Client: Which surface of the target does the binder cover?

Consultant: A patch of helices, strands and loops, mixing aromatic side chains with arginines, on a type II toxin-antitoxin system RelE/ParE family toxin from Pseudomonadota.

Client: The target sequence is MKVVVHPAAADDLNNAADFYTSQASKQLGLALITEFENAALLLAENPELSTLWRAGTRRFILRRFPFNIVYCLFPDHIFVIAVAHQRRRPGYWRRRQ

The starting minibinder, 94 residues long, is GIKTFTVRIKYSFDGEEYETVFEVESESDDPDEILQLIANMFKIWVNYPPPNPEDYIPIEEDEELVEAFIEVVRENMGGDIDIDEDALLDALNQ

A model of the two together, with the target as the first chain:
């Protein structure tokens, strides 16, 4: 199944990776990106792997970083709408649906 | 000399357990400086700076994350220091 990433979700990911790179190391920033990419591949193969979460979205919890992939499941693709920090109050991505 | 610390952060989120591991280097032997280094790396991992800090739950208000931070300090500093919760919370808030 195809994975489509909302531009704002791509920004979420890149901003978080840039932060880890600048504050810790390039290796840590790359690890976040790699974990997102591996999770996206897993979701493409198993679109219903995660249960429904909020307002018609699904949540995939990253293992190594405090982030969730927030996505909507459509018949022909997965639409990633946020790479959301677990400690950030949810719902700010509502208009991205 | 340069010392290497392995930071293991274990915490629960939504009923599931998580663990991440990364390495930090220090040139200092001072326990207070080492504690602050560990606190800074923990804060970097847990809370990257948001555009609106009010959108985030403070670490010191999240008892599970405070416990995770205490465990990280114990794993990396062991019995070499007396770990006072107030000092640990102060390090997180700097």
């Amino acid at each position: 199944m195809k994975v489509v990433v909302h531009p704002a979700a791509a920004d979420d990911l890149n901003n978080a990776a840039d932060f880890y790179t600048s504050q810790a190391s390039k290796q840590l920033g790359l690890a976040l990106i790699t974990e997102f990419e591996n999770a996206a591949l897993l979701l493409a193969e198993n679109p219903e792997l995660s249960t429904l979460w909020r307002a018609g979205t699904r949540r995939f919890i990253l293992r190594r970083f405090p982030f969730n992939i927030v996505y909507c499941l459509f018949p022909d693709h997965i639409f990633v709408i946020a790479v959301a920090h677990q400690r950030r109050r949810p719902g700010y991505w509502r208009r991205r649906q | 000399g340069i010392k290497t610390f392995t930071v293991r952060i274990k915490y629960s989120f939504d009923g599931e357990e998580y663990e991440t591991v990364f390495e930090v280097e220090s040139e200092s032997d001072d326990p207070d400086e080492i504690l602050q280094l560990i606190a800074n790396m923990f804060k970097i991992w847990v809370n990257y700076p948001p555009p609106n800090p009010e959108d985030y739950i403070p670490i010191e208000e999240d008892e599970e994350l405070v416990e995770a931070f205490i465990e990280v300090v114990r794993e990396n500093m062991g019995g070499d220091i007396d770990i006072d919760e107030d000092a640990l919370l102060d390090a997180l808030n700097q």

Consultant: Every structure and binding outcome here is computed, and none is measured. Each trial makes swaps in the template, the best binder so far, and is compared with it.

Client: Predict the direction in which Val72→Ser shifts affinity.

Consultant: Upward; predicted affinity rises, and this becomes the template. The starting binder has no reliable placement on the target. Ser72, in the binder's second helix, makes no lasting contact, so contacts don't explain the gain.

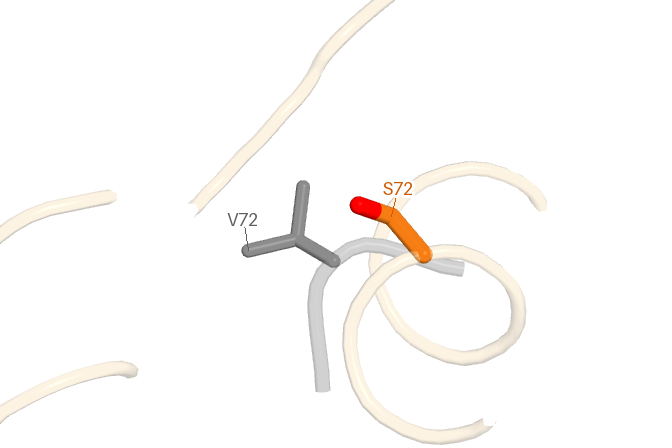
Val72→Ser, old binder overlaid on the new pose, with the old side chain gray and the new orange; target residues, blue elsewhere, are too distant to appear. Throughout, dashed lines are the polar contacts of just the one model drawn; the text goes by what most predictions agree on, which may be fewer bonds.

Client: Does Val21→Thr/Trp45→His weaken or strengthen binding?

Consultant: It strengthens predicted binding greatly, and both swaps stay. In the binder's first helix, Trp45 rested on target Pro66. His45 fits against target Tyr20, Phe65 and Pro66, hydrogen-bonds to Tyr20 and has a backbone hydrogen bond with His85. Strand position 21, previously unengaged, pairs backbones with target Arg63. A compact polar ring plausibly suits this aromatic patch, though neither swap is isolated.

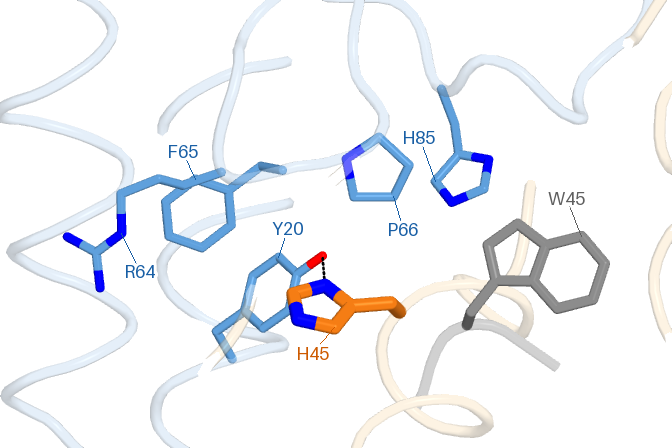
Trp45→His beside target Tyr20, Arg64, Phe65, Pro66 and His85.

Client: How's binding affected by Asp14→Ser/His45→Phe?

Consultant: Very negatively, by prediction. Binder loop residue 14 loses its salt bridge to target Arg54. Phe45 keeps the packing and reaches target Leu28, but cannot hydrogen-bond to Tyr20. Either lost polar link could matter.

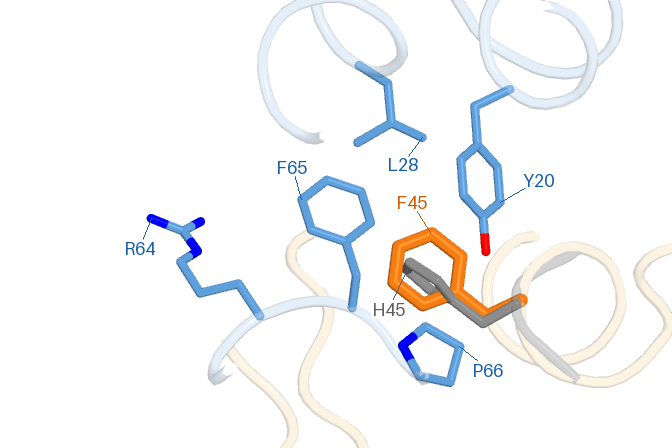
His45→Phe among target Tyr20, Leu28, Arg64, Phe65 and Pro66.

Client: Consider Asn52→His/Leu65→Val. Does it raise, lower or preserve binding?

Consultant: It lowers predicted binding sharply. Binder loop position 52 only grazes target Arg88 either way. Helical Leu65 leans on target Arg87, which the shorter valine hardly reaches, and binder Pro50 and Pro51 leave Arg88. Looser packing along these arginines may be responsible.

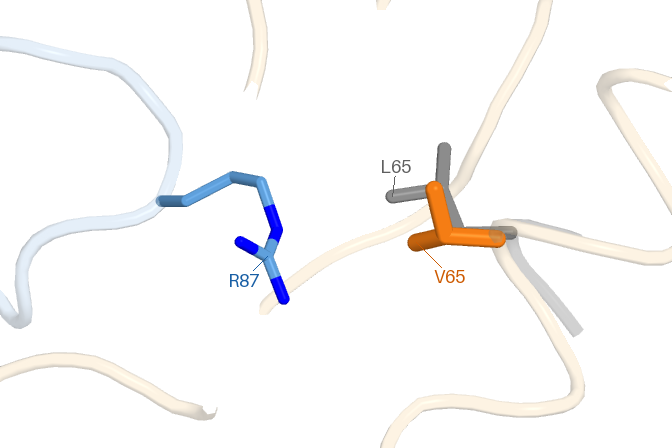
Leu65→Val near target Arg87.

Client: Which way does Leu37→Glu shift affinity?

Consultant: Neither way; affinity is likely unchanged, and the template stays. Neither side chain at this first-helix position holds on to the target.

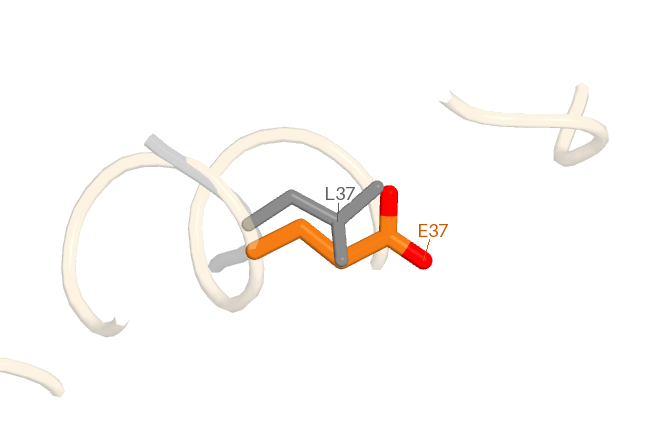
Leu37→Glu, with no target residue near enough to show.

Client: Does Pro50→Lys weaken or strengthen binding?

Consultant: It weakens it in the model. The binder's loop proline lies against target Arg88, whereas lysine brings positive charge near Arg87, probably causing repulsion. Binder Tyr11 and Phe13 also let go of target Gln86.

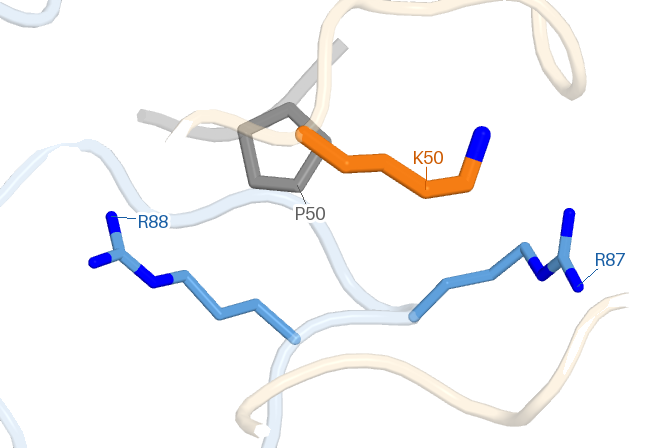
Pro50→Lys beside target Arg87 and Arg88.

Client: How's binding affected by Glu19→Gln/Asp62→Glu?

Consultant: Negatively, as computed. Binder strand position 19 merely brushes the target before and after. Loop residue Asp62 forms a salt bridge with target Arg87 that the longer glutamate fails to keep. Matching charge apparently doesn't guarantee matching geometry, though either swap could be the cause.

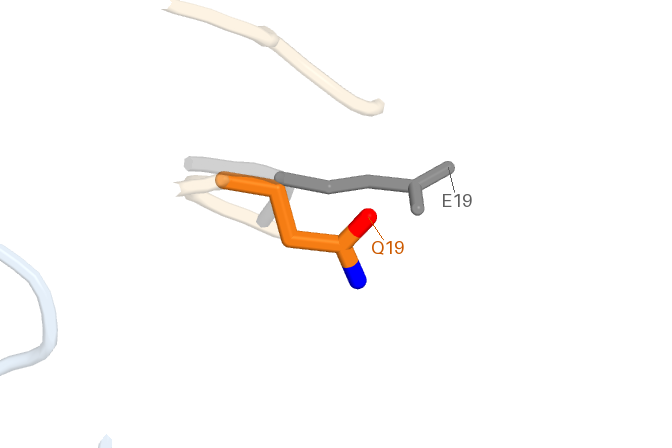
Glu19→Gln, old binder overlaid on the new pose, with no target residue in range.

Client: Consider Asp55→Met/Asp62→Glu. Does it raise, lower or preserve binding?

Consultant: It lowers modelled binding. Binder loop residue Asp55 has a salt bridge to target Arg88 and a backbone hydrogen bond to Arg89. Methionine gives these up, resting against Arg88 and target Tyr92. Glu62 again misses Arg87, so methionine's share is uncertain.

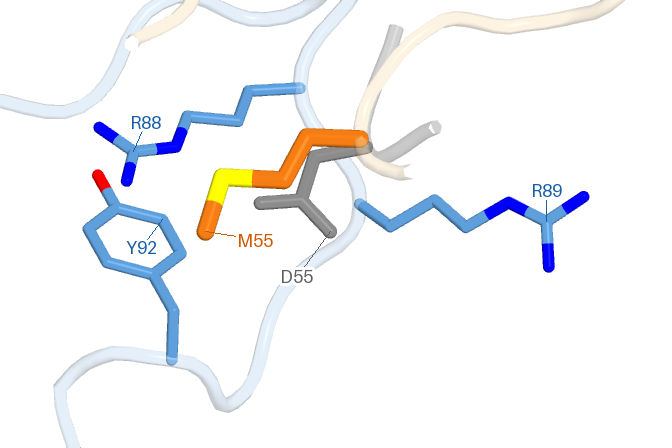
Asp55→Met with target Arg88, Arg89 and Tyr92.

Client: Predict how Tyr18→Phe/Pro49→Leu shifts affinity.

Consultant: Downward; affinity likely drops. On the binder's second strand, Tyr18 hydrogen-bonds to target Arg59 and lies against Ile61 and Gln86. Phenylalanine, lacking the hydroxyl, keeps only Gln86. Leu49 also loses the loop proline's contact with target Phe19, so both swaps are suspects.

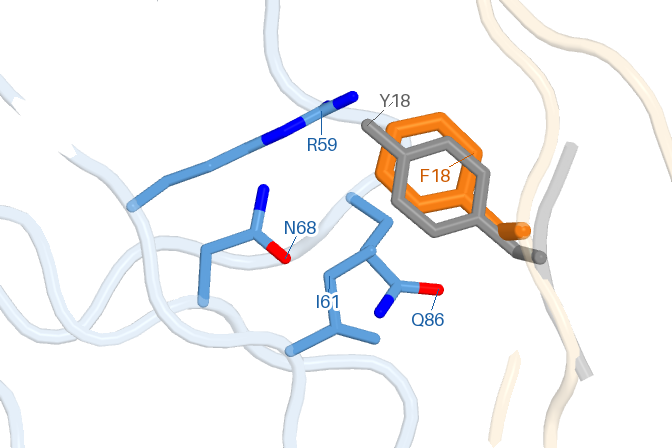
Tyr18→Phe near target Arg59, Ile61, Asn68 and Gln86.

Client: Does Tyr56→Gln weaken or strengthen binding?

Consultant: It strengthens predicted binding and joins the template. The binder's loop tyrosine only skims target Arg87 and Arg89, and glutamine makes no persistent contact at this stage. The contacts leave the gain unexplained.

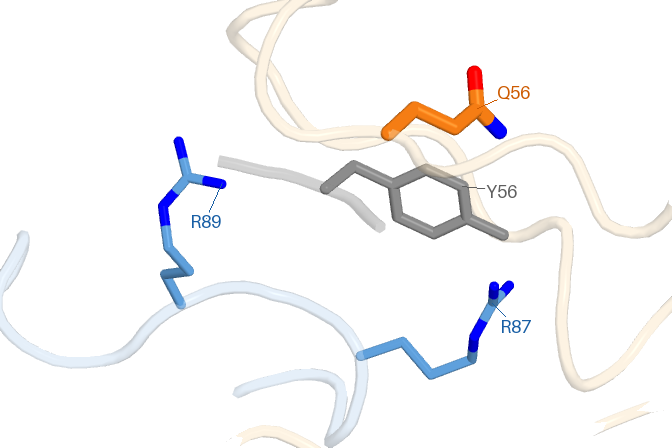
Tyr56→Gln near target Arg87 and Arg89.

Client: How's binding affected by Asp62→Asn/Glu64→Ala?

Consultant: The prediction is strongly negative. Neutral Asn62 loses the salt bridge to target Arg87, while helical position 64 stays clear of the target. Binder Asp14 also loses its bridge to target Arg54. Those losses may contribute, but the pair isolates no cause.

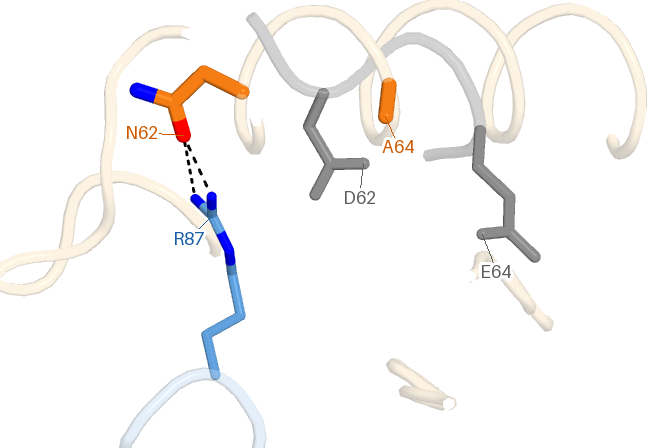
Asp62→Asn/Glu64→Ala with target Arg87.

Client: Consider Phe13→Val/Glu61→Tyr/Asp62→Asn. Does it raise, lower or preserve binding?

Consultant: It raises predicted binding, and all three carry forward. On the binder's first strand, Phe13 spans target Gln86, Arg87 and Arg89; valine touches just Arg87. Loop residues Tyr61 and Asn62 make no stable contact. However, binder Asn47 gains a hydrogen bond to Arg87, and binder Thr20 settles against target Arg64, perhaps compensating. The Asp62 salt bridge appears dispensable in this combination.

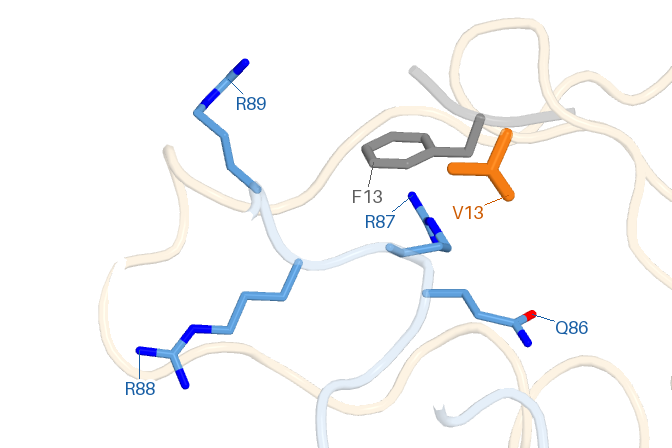
Phe13→Val beside target Gln86, Arg87, Arg88 and Arg89.

Client: In which direction does Val13→Ile/Pro58→Ser/Ile59→Val shift affinity?

Consultant: Steeply downward, by prediction. Ile13 scarcely reaches target Arg87, where valine sat against it. In the binder's loop, position 58 still grazes that arginine and 59 still packs against it. Binder Glu16 and Tyr18 lose their links to target Arg59, suggesting that these modest swaps together disturb the wider fit.

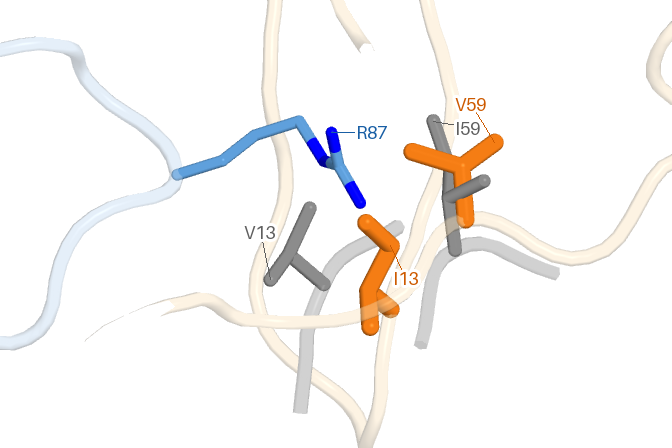
Val13→Ile/Ile59→Val near target Arg87, with the old binder overlaid on the new pose.

Client: Does Tyr18→Lys weaken or strengthen binding?

Consultant: It weakens computed binding. Lysine keeps contact with target Gln86 but loses Ile61, and replaces the hydrogen bond to Arg59 with a nearby like charge. Binder Thr20 and Thr21 detach too. This lone swap suggests that tyrosine's ring and hydroxyl suit the site.

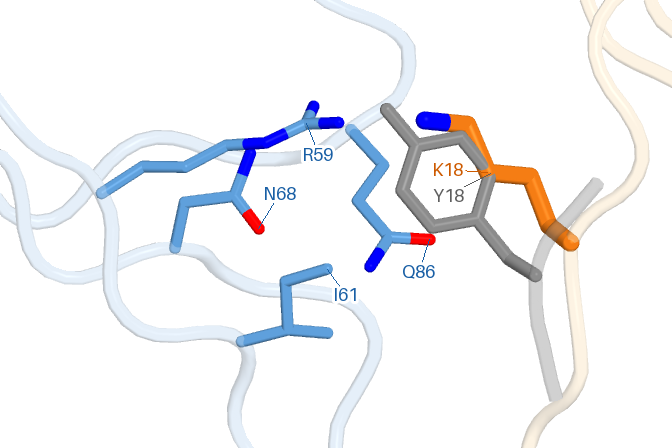
Tyr18→Lys near target Arg59, Ile61, Asn68 and Gln86.

Client: How's binding affected by Leu65→Ile?

Consultant: It isn't, really, in the prediction, so leucine stays. In this template, binder position 65 has no regular target contact with either side chain.

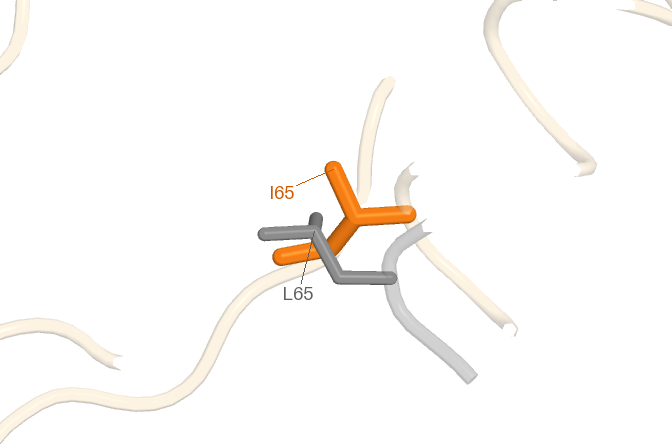
Leu65→Ile, with no target residue close enough to draw.

Client: Consider Ala68→Ser/Phe69→Ile. Does it raise, lower or preserve binding?

Consultant: It raises modelled binding, giving a new template. Both positions lie in the binder's second helix, without sustained target contact before or after. An effect on the binder's own fold is possible, but contacts offer no explanation.

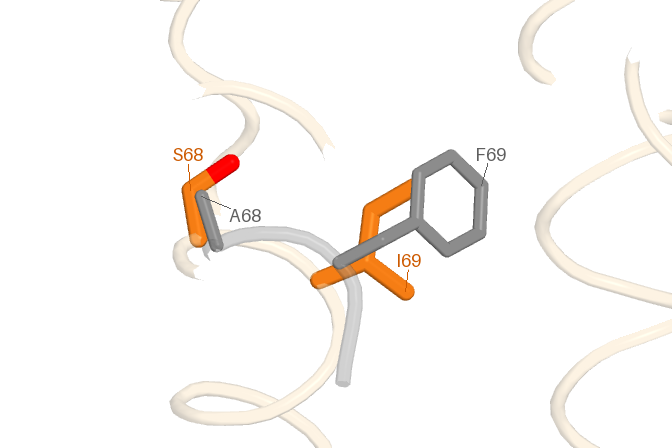
Ala68→Ser/Phe69→Ile, with no target residue nearby.

Client: Predict which way Tyr48→Lys shifts affinity.

Consultant: Downward; affinity likely drops a long way. Binder loop residue Tyr48 nestles among target Asn15, Ala16, Phe19, Phe67 and His85, hydrogen-bonding to Ala16's backbone. Lysine retains only Phe19 and adds a backbone hydrogen bond with target Tyr20. A flexible charged chain seems a poor substitute for the ring filling this pocket.

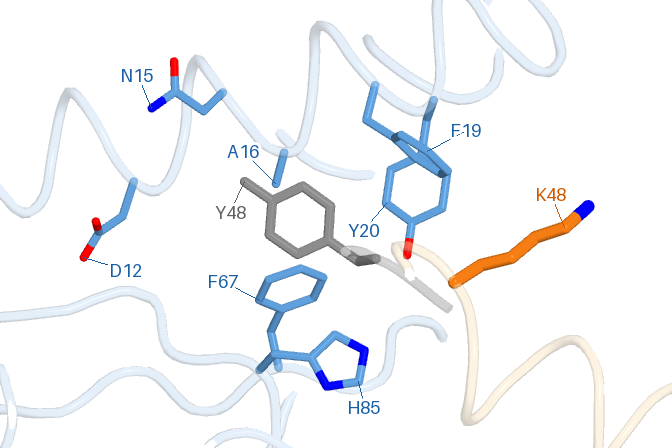
Tyr48→Lys among target Asp12, Asn15, Ala16, Phe19, Tyr20, Phe67 and His85.

Client: Does Glu64→Ala weaken or strengthen binding?

Consultant: Neither; predicted binding is steady, and the template stands. Neither residue engages the target. Since this template already carries Asn62, the pair's earlier drop seems to depend on the surrounding sequence.

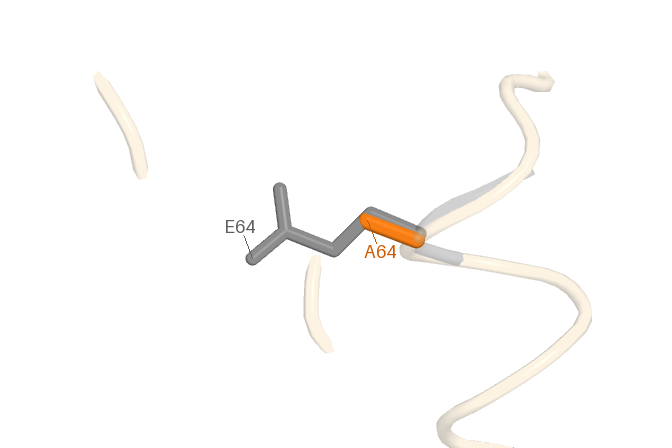
Glu64→Ala, with no target residue within drawing range.

Client: How's binding affected by Glu16→Ile/Tyr18→Arg/Val46→Phe?

Consultant: Very negatively, as modelled. On the binder's second strand, Ile16 loses glutamate's salt bridge to target Arg59, and Arg18 sets positive charge where tyrosine hydrogen-bonded to it. Helical Phe46 keeps the backbone hydrogen bond to target Arg87 and adds packing there and on Pro66. Disruption around Arg59 is the likeliest cause, echoing Lys18.

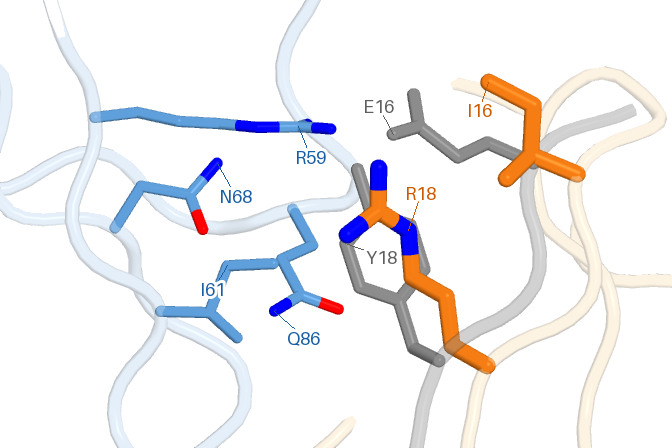
Tyr18→Arg/Glu16→Ile near target Arg59, Ile61, Asn68 and Gln86.

Client: Which design is best overall?

Consultant: The template from the Ala68→Ser/Phe69→Ile trial, predicted to bind far better than the start, with a confidently modelled interface. It carries Val13, Thr21, His45, Gln56, Tyr61, Asn62, Ser68, Ile69 and Ser72.

Its sequence is GIKTFTVRIKYSVDGEEYETTFEVESESDDPDEILQLIANMFKIHVNYPPPNPEDQIPIEYNEELVESIIESVRENMGGDIDIDEDALLDALNQ

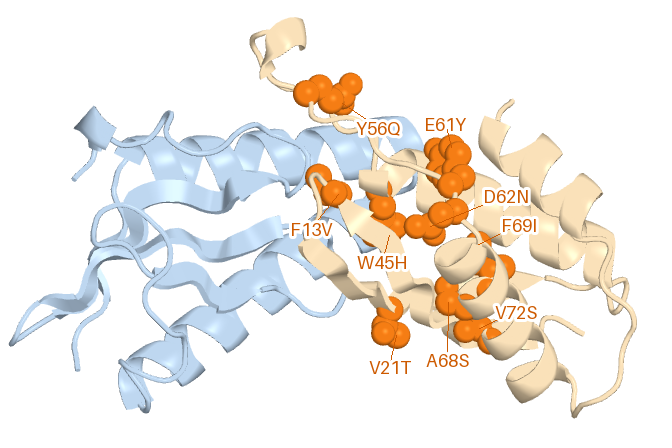
The whole final complex, target pale blue and binder pale orange, with side chains that differ from the start as orange spheres.

Client: What does this target want from a binder?

Consultant: The predictions favor tyrosine at binder position 48, filling the pocket by target Phe19 and Phe67, and at 18, joining acidic Glu16 at target Arg59. Those tyrosines have the clearest support, from lone swaps. The predictions also favor a ring that can hydrogen-bond at 45, with histidine facing target Tyr20, although that evidence comes from paired swaps.

Along target Arg87 to Arg89, the favored binder packs with nonpolar Val13, Pro50, Pro51, Ile57 and Ile59, and hydrogen-bonds through Asn47 and the backbone at 46, 55 and 57. Binder Thr21 pairs backbones with target Arg63.

The predictions argue against positive charge at binder positions 18 and 50, near target arginines, and against trading the ring at 48 for lysine. Even conservative swaps near target Arg87 deserve caution, while positions 37 and 64 look tolerant of the substitutions made there.